Side-chain swaps in a nanobody against RNA 2',3'-cyclic phosphodiesterase

The target is RNA 2',3'-cyclic phosphodiesterase from Methylomonas: MKRLFFALWPDQNTRQQCQQVIQSLPGQGKPVVANNLHVTLVFLGNIDQARQIAITKAANTIDIQPMRLIFNHLNFWKKPAVVCLVAEQVDPAVSNLVAQLSMSARQLGIELDDRPYKPHITLLRKAKSQVNIDFNPIHWQSNSFCLVESCSTTSGVEYRVIERWTMPD

The starting nanobody, numbered sequentially along its chain, is: EVQLVESGGGLVQTGDSLRLSCAASGSTSSISLMAWFRQAPGKQRELVARVSRSGKTYYADFAKVRFTISRDTAKQTVYLQMSSLRPEDTAVYYCAVVANARFYWGQGTQVTVSS

Predicted structure:
Amino acid sequence: MKRLFFALWPDQNTRQQCQQVIQSLPGQGKPVVANNLHVTLVFLGNIDQARQIAITKAANTIDIQPMRLIFNHLNFWKKPAVVCLVAEQVDPAVSNLVAQLSMSARQLGIELDDRPYKPHITLLRKAKSQVNIDFNPIHWQSNSFCLVESCSTTSGVEYRVIERWTMPD
Amino acid sequence: EVQLVESGGGLVQTGDSLRLSCAASGSTSSISLMAWFRQAPGKQRELVARVSRSGKTYYADFAKVRFTISRDTAKQTVYLQMSSLRPEDTAVYYCAVVANARFYWGQGTQVTVSS
Repeated sequence: MKRLFFALWPDQNTRQQCQQVIQSLPGQGKPVVANNLHVTLVFLGNIDQARQIAITKAANTIDIQPMRLIFNHLNFWKKPAVVCLVAEQVDPAVSNLVAQLSMSARQLGIELDDRPYKPHITLLRKAKSQVNIDFNPIHWQSNSFCLVESCSTTSGVEYRVIERWTMPD
Repeated sequence: EVQLVESGGGLVQTGDSLRLSCAASGSTSSISLMAWFRQAPGKQRELVARVSRSGKTYYADFAKVRFTISRDTAKQTVYLQMSSLRPEDTAVYYCAVVANARFYWGQGTQVTVSS
């Protein structure tokens, strides 16, 4: 069993911009380390090897389009206790990818969250309150998506990219 | 705003072939994926096959050998060619598409395979 999710994985420039926003935040909570910054597409949960192989084959059948994201707000979400960068407008290419991945997962008997999809990058964990700072909106175009394993370690959560799907040239 | 119209179902005998068709109309330029599902009496709806805009296909295990999905982009139509039909293939077959981050379903077409 592996704890898996599909994600968009920020390039170095986008990652550096996220780190600049983190550095501007008030000293509360635990900053997400640079290597852990990502946009979750679909959380799959604990998945056996047979379902991992099947979901990978299903993902191979998805046509990838450029996915444009503009992160222009910081939101505090109390229940998970996080501060996130959020995109107010969602490129239909992102929403269509999420719908296709969700369809594939449900066909394999994976229970998924029914809440509306909101693309976000978590910047702080164990956060206590909303943060209001000015920052330049982060523009990012992703041409790929990943299957990622979430690994618990003694020092926290580590993410390992297992598979990547990239738009053909 | 996608409308789906299935056709091609009916009563056939074991070993026969059938071709199902599903024509999409409306906002069809947003369709990313077209699929066939089926639902036998008393069972859950299950995937048969799907095809992407570029022609990439995925089949359920029971369908890999006997069924072929194809797509005519000019007509915005998806087909399911079913061969060597068996009584266990008896079901309502539904067309489905993903467009604008939503699933759209057809009304279904009955396929009945007699021994």

Every structure and every change in binding here is a prediction, not a measurement.

What does swapping R to T at position 50, in the binder's CDR2, do to the interaction? It is predicted to loosen it. In the parent, the best design so far, R50 hydrogen-bonds to the target's T61, S104 and A58 backbone, and packs against A58. Threonine is probably too short to span these sites, and the variant cannot be placed reliably. R50 stays.

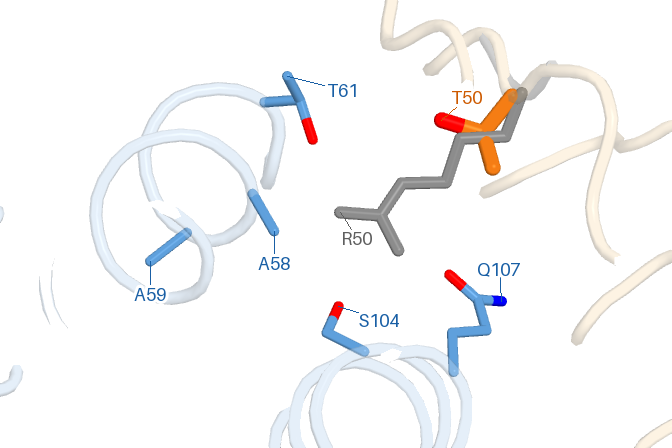
R to T at position 50, overlaid on the parent's pose near target A58, T61 and S104, with the old side chain gray, the new one orange and target residues blue. Here and below, any dashes link polar atoms that lie close in one sampled model; only those that persist from model to model count as bonds in the text.

Is S to A at position 32, in CDR1, better, worse or equivalent? It is predicted to be better. Serine hydrogen-bonds to the target's Q100, whereas alanine only grazes Q100 and N96, and some packing elsewhere is lost too. The contacts do not explain the gain, but the swap is carried forward.

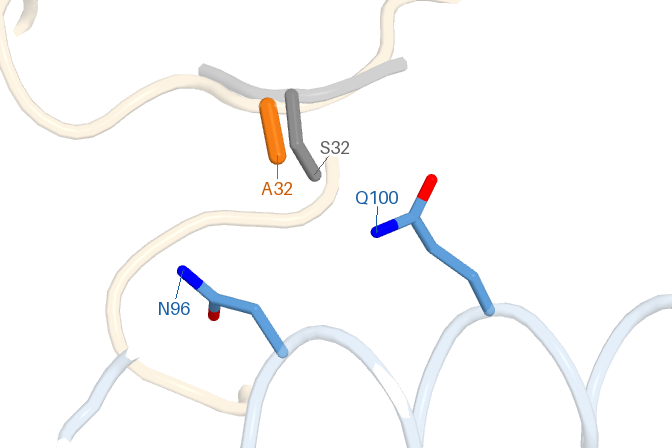
S to A at position 32, with target N96 and Q100.

Does N to H at position 100, in CDR3, enhance affinity over the parent? No, predicted affinity is comparable. The backbone hydrogen bond from the binder's N100 to the target's N96 fades to a glancing contact, at no evident cost. The parent is kept.

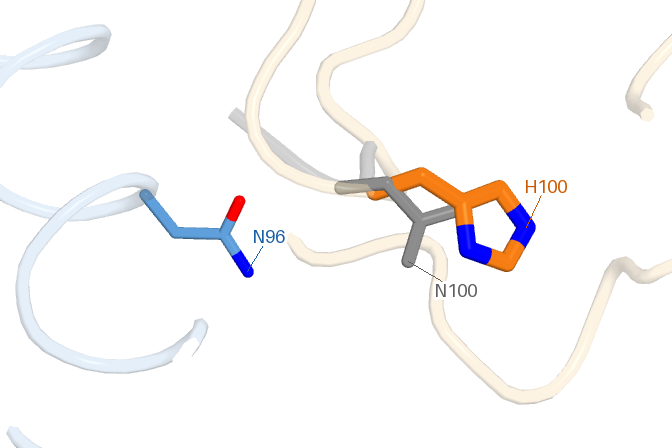
N to H at position 100, with target N96.

How does T to V at position 57, in CDR2, affect the interaction? In the model, it holds. Both side chains merely brush the target's T61, so trading a hydroxyl for a methyl probably has little to disturb. Threonine remains.

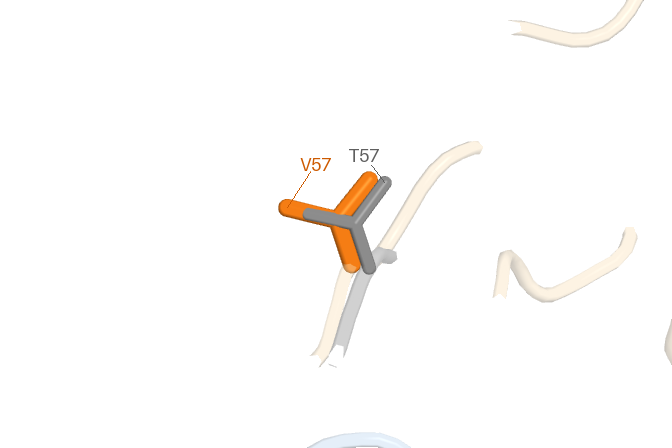
T to V at position 57, with no target residue near enough to draw.

Does N to D at position 100 make a better, worse or equivalent binder? An equivalent one, by prediction. The hydrogen bond to the target's N96 survives, as a backbone bond can when the side chain changes. The binder's L47 gains a backbone hydrogen bond to the target's Q107, but this step leaves the parent in place.

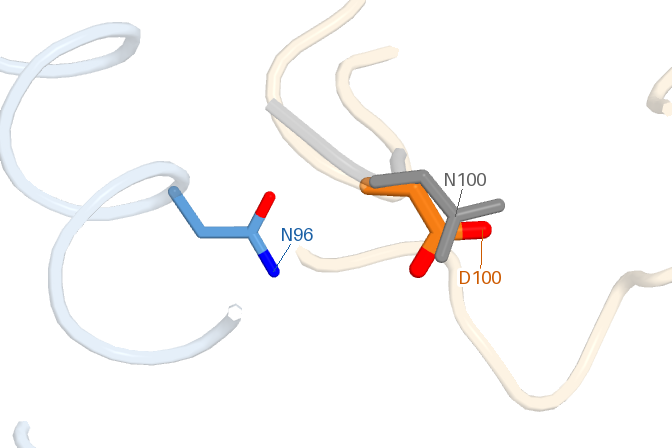
N to D at position 100, with target N96.

Is affinity enhanced by A to R at position 32? No, predicted affinity is greatly diminished, and no dependable pose emerges. Alanine sits lightly against the target's N96 and Q100, and a long, charged arginine probably finds no room there. A32 stays.

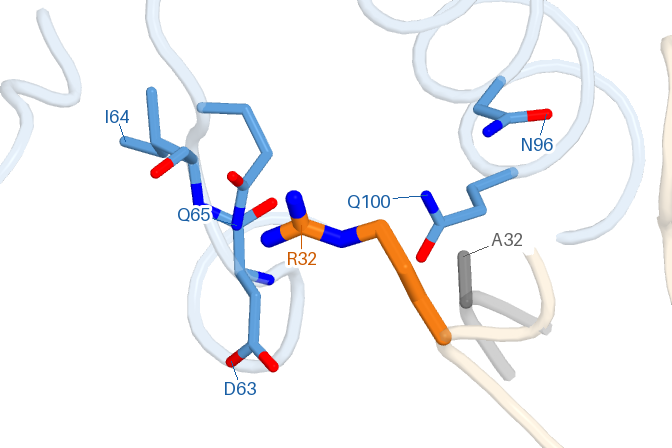
A to R at position 32, overlaid on the parent's pose near target D63, N96 and Q100.

What happens to the interaction with A to T at position 101, in CDR3? It is predicted to loosen sharply, leaving the binder's placement uncertain. A101 rests on the target's S95 while its backbone hydrogen-bonds to N96. A branched side chain may prevent so close an approach to the helix, and the swap is dropped.

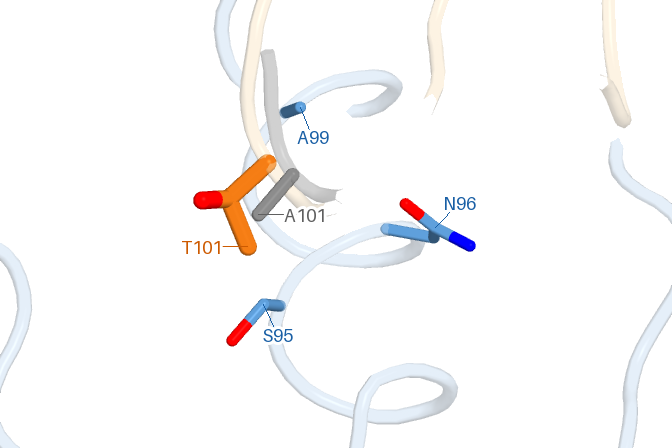
A to T at position 101, overlaid on the parent's pose near target S95, N96 and A99.

Are S to D at position 52, in CDR2, and F to G at position 103, in CDR3, together better, worse or equivalent? They are predicted to be far worse, with no trustworthy pose. The binder's S52 hydrogen-bonds to the target's D63, which an aspartate could repel. The binder's F103 lies against the target's M103, and glycine has no side chain to replace it. This step cannot apportion the blame, and neither swap is kept.

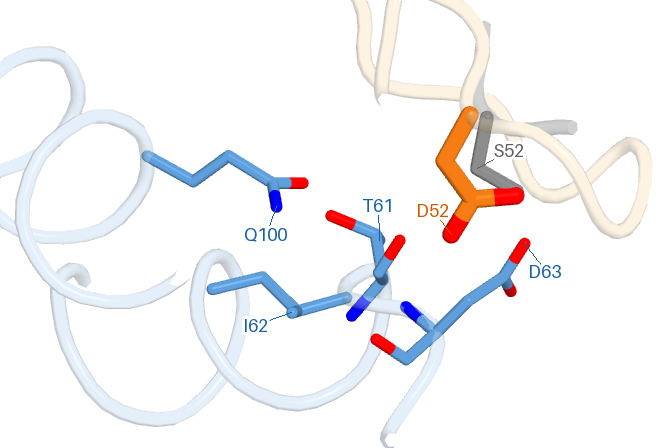
S to D at position 52, overlaid on the parent's pose near target T61, I62 and D63.

Does Y in place of R at position 50 enhance affinity? No, predicted affinity falls steeply, and the model settles on no convincing complex. A rigid tyrosine probably cannot follow arginine's flexible path to the target's A58, T61 and S104, and its bulk may crowd the site. Arginine is retained.

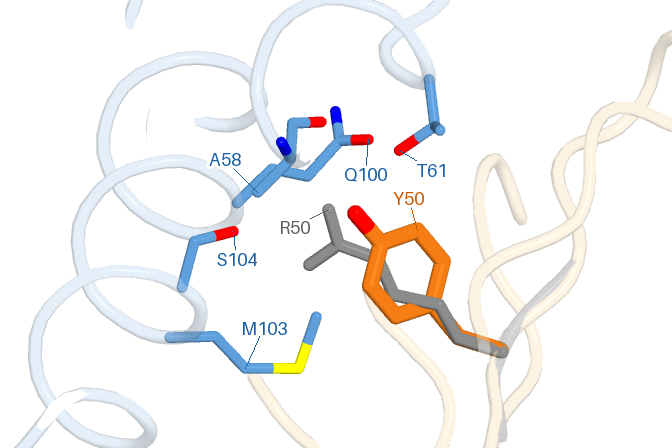
R to Y at position 50, overlaid on the parent's pose near target A58, T61 and S104.

What does V to I at position 98, in CDR3, do to the interaction? It is predicted to tighten it. Valine only skims the target's N96, A99 and Q100, while isoleucine packs against A99 and Q100. The extra carbon seems to fill a gap along the helix, and the binder's L47 also gains a backbone hydrogen bond to the target's Q107. This variant becomes the parent.

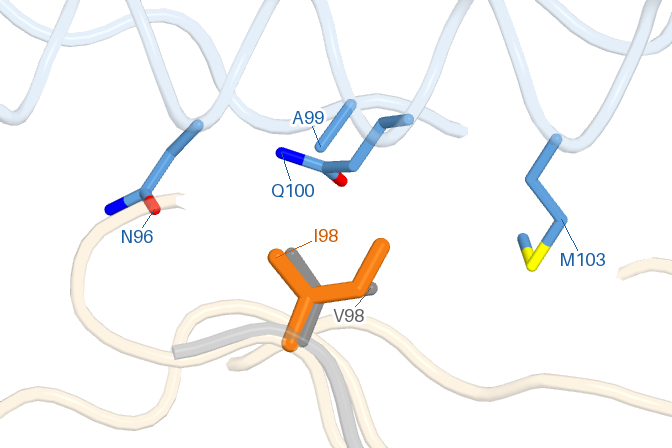
V to I at position 98, with target N96, A99, Q100 and M103.

Is R to H at position 50 an improvement, a setback or neither? It is a predicted setback. Histidine preserves the packing that arginine now makes against the target's M103, but loses the hydrogen bonds to A58, T61 and S104, presumably for lack of reach. The parent stands.

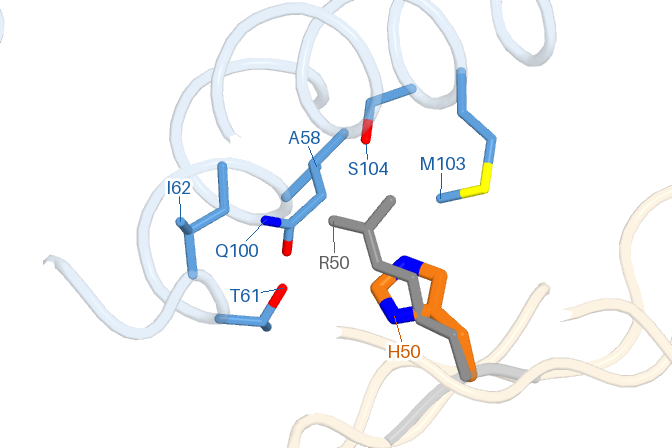
R to H at position 50, with target A58, T61, M103 and S104.

Does S to A at position 52 raise affinity above the parent's? No, predicted affinity is much lower, and the pose becomes unreliable. The swap removes only the hydroxyl that hydrogen-bonds to the target's D63, which suggests that this bond helps anchor CDR2. Serine stays.

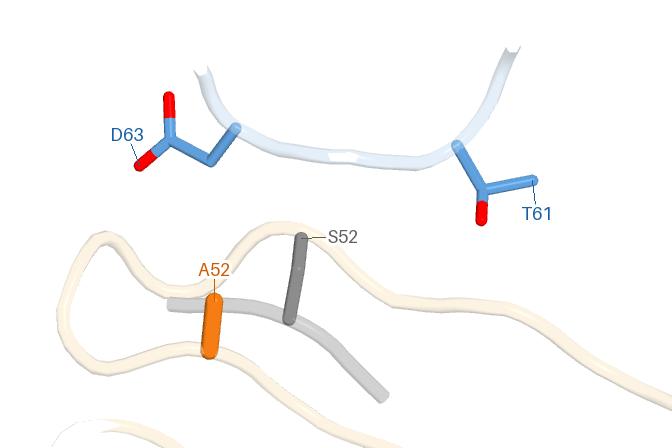
S to A at position 52, with target T61 and D63.

How does the interaction respond to F to E at position 103? It tightens in the model. Like phenylalanine, glutamate packs against the target's M103, and its carboxylate adds a salt bridge to the target's R106. Elsewhere, the binder's Y58 regains contact with target K57, while binder L33 leaves target M103 and binder L47 loses its bond to target Q107. The new charge pair likely outweighs the losses, and E103 is carried forward.

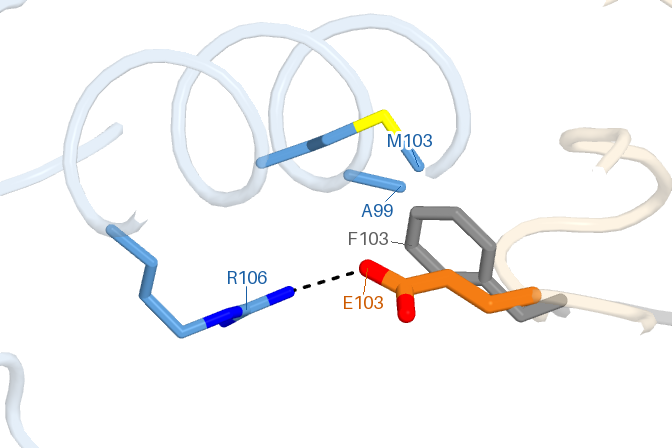
F to E at position 103, with target A99, M103 and R106.

Do Y to L at position 58, in CDR2, and A to G at position 101 together give a better, worse or equivalent binder? The prediction is a far better one. Leucine keeps tyrosine's packing on the target's K57 and A58 but gives up T61. Glycine loses the contact with target S95 yet keeps the backbone bond to N96, and the binder's A32 now packs against N96 too. Smaller side chains may let the binder sit closer, though neither swap can be credited alone. Both enter the parent.

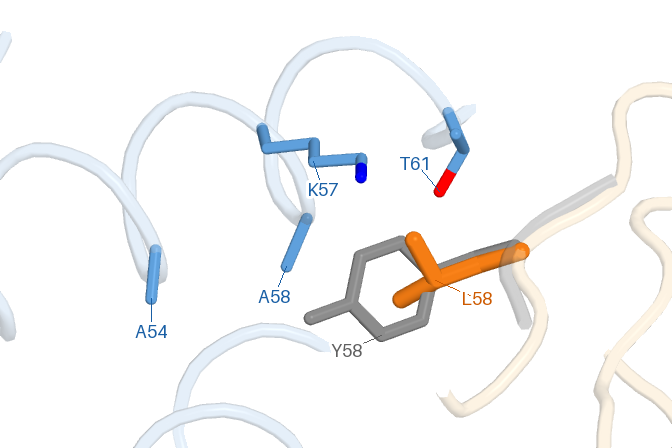
Y to L at position 58, with target K57, A58 and T61.

Does G to N at position 101 enhance affinity? No, it is predicted to diminish it. Asparagine restores packing on the target's S95 and keeps the backbone bond to N96, but the binder's A32 no longer packs against N96. As with threonine, added bulk here may hold the binder off the helix. Glycine is kept.

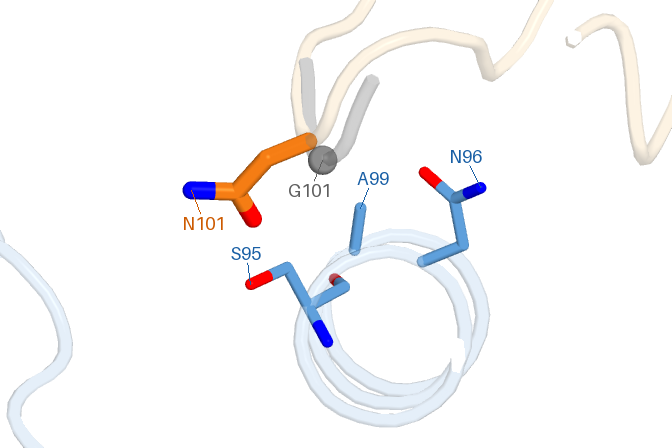
G to N at position 101, with target S95, N96 and A99.

What do R to H at position 50 and N to H at position 100 jointly do to the interaction? Nothing notable, according to the model. H50 loses arginine's hydrogen bonds and only brushes the target's T61 and S104, while H100 keeps the backbone bond to target N96. The binder's I98 gains packing on N96, and its L47 bonds to target Q107 again. These gains or the newer parent may cushion a swap that was costly alone, but the cause is not isolated. Neither swap is adopted.

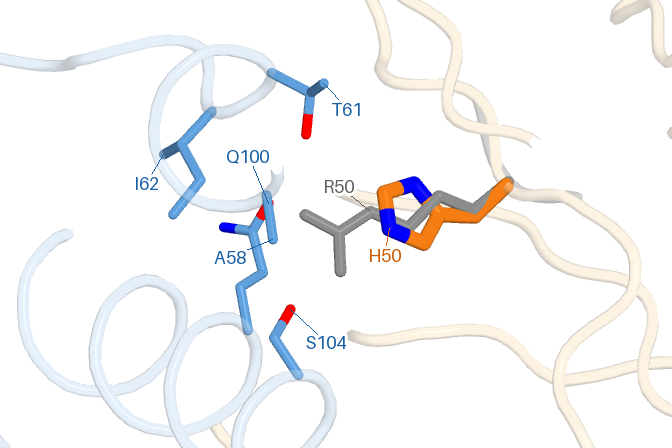
R to H at position 50, with target A58, T61 and S104.

Is A to Y at position 96, in CDR3, better, worse or equivalent? It is computed to be equivalent. Tyrosine packs against the target's M103, which alanine scarcely reaches, and the bond from binder L47 to target Q107 returns. However, the binder's I98 and E103 both lose contact with M103, and the salt bridge to target R106 disappears. The gains and losses seem to cancel, so alanine stays.

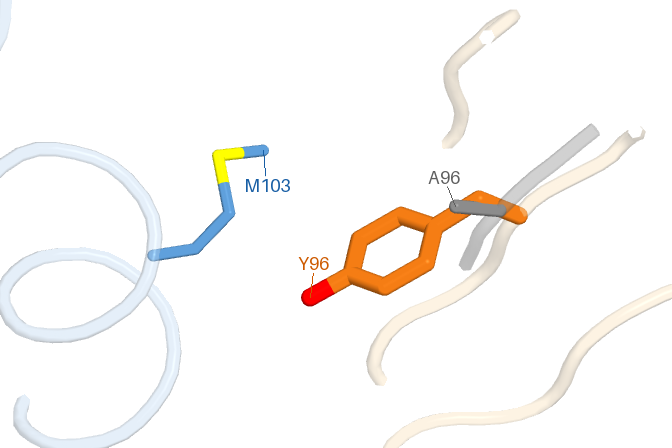
A to Y at position 96, with target M103.

Does S to T at position 52 improve affinity over the parent? No, predicted affinity is comparable. Threonine keeps the hydrogen bond to the target's D63 and adds packing there, while the binder's K56 gains a hydrogen bond to the backbone of target I62. Set beside the alanine result, this points to the hydroxyl as the feature that matters. The parent is unchanged.

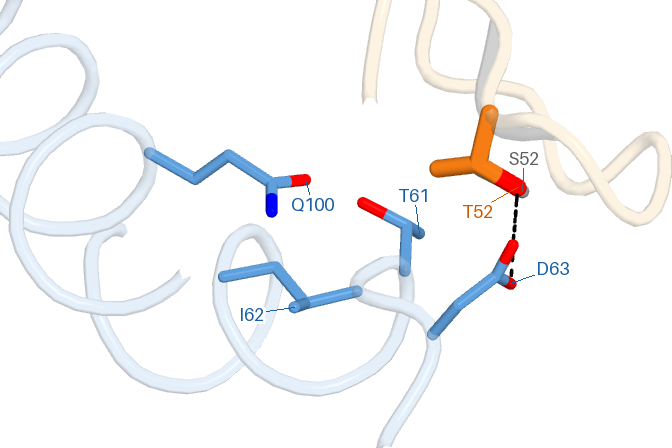
S to T at position 52, with target T61, I62 and D63.

The best design overall carries S to A at position 32, Y to L at 58, V to I at 98, A to G at 101 and F to E at 103. It is predicted to bind far better than the starting nanobody, with a confidently modelled interface. Its sequence is: EVQLVESGGGLVQTGDSLRLSCAASGSTSSIALMAWFRQAPGKQRELVARVSRSGKTLYADFAKVRFTISRDTAKQTVYLQMSSLRPEDTAVYYCAVIANGREYWGQGTQVTVSS

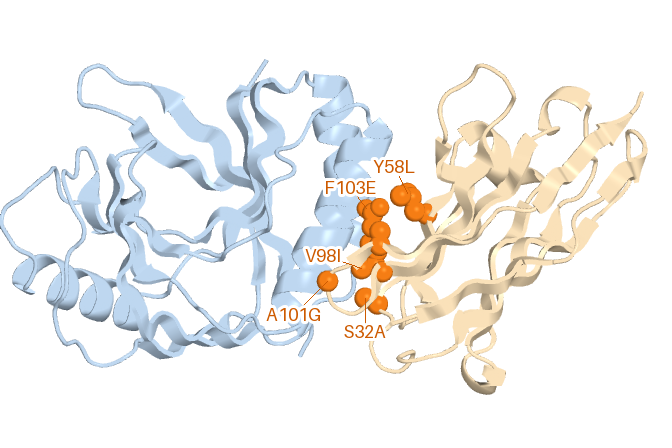
The final complex, with the target pale blue, the binder pale orange and the side chains that differ from the start as orange spheres.

Against this target, the predictions favor a polar anchor in CDR2. The target's D63 is held by the binder's S52, S54, K56 and R53 backbone, and position 52 needs a small hydroxyl side chain, serine or threonine. Arginine is the preferred residue at binder position 50, reaching target A58, T61 and S104, although histidine is tolerated in one paired swap. Leucine at binder position 58 covers target K57 and A58, but is tested only alongside G101.

Along the target helix from S95 to Q107, the predictions favor small residues near N96, with alanine at binder position 32 and glycine at 101. Further along, they favor isoleucine at binder position 98 against target A99, Q100 and M103, and glutamate at binder position 103 to pair with target R106. The framework's F37 and L47 pack against the Q107 end. Binder positions 57 and 100 accept the swaps tried, the latter bonding through its backbone.

The changes to avoid, by these predictions, are arginine at binder position 32, threonine or asparagine at 101, threonine or tyrosine at 50, and loss of the hydroxyl at 52. Extra contacts alone are a poor guide, especially when they displace existing ones.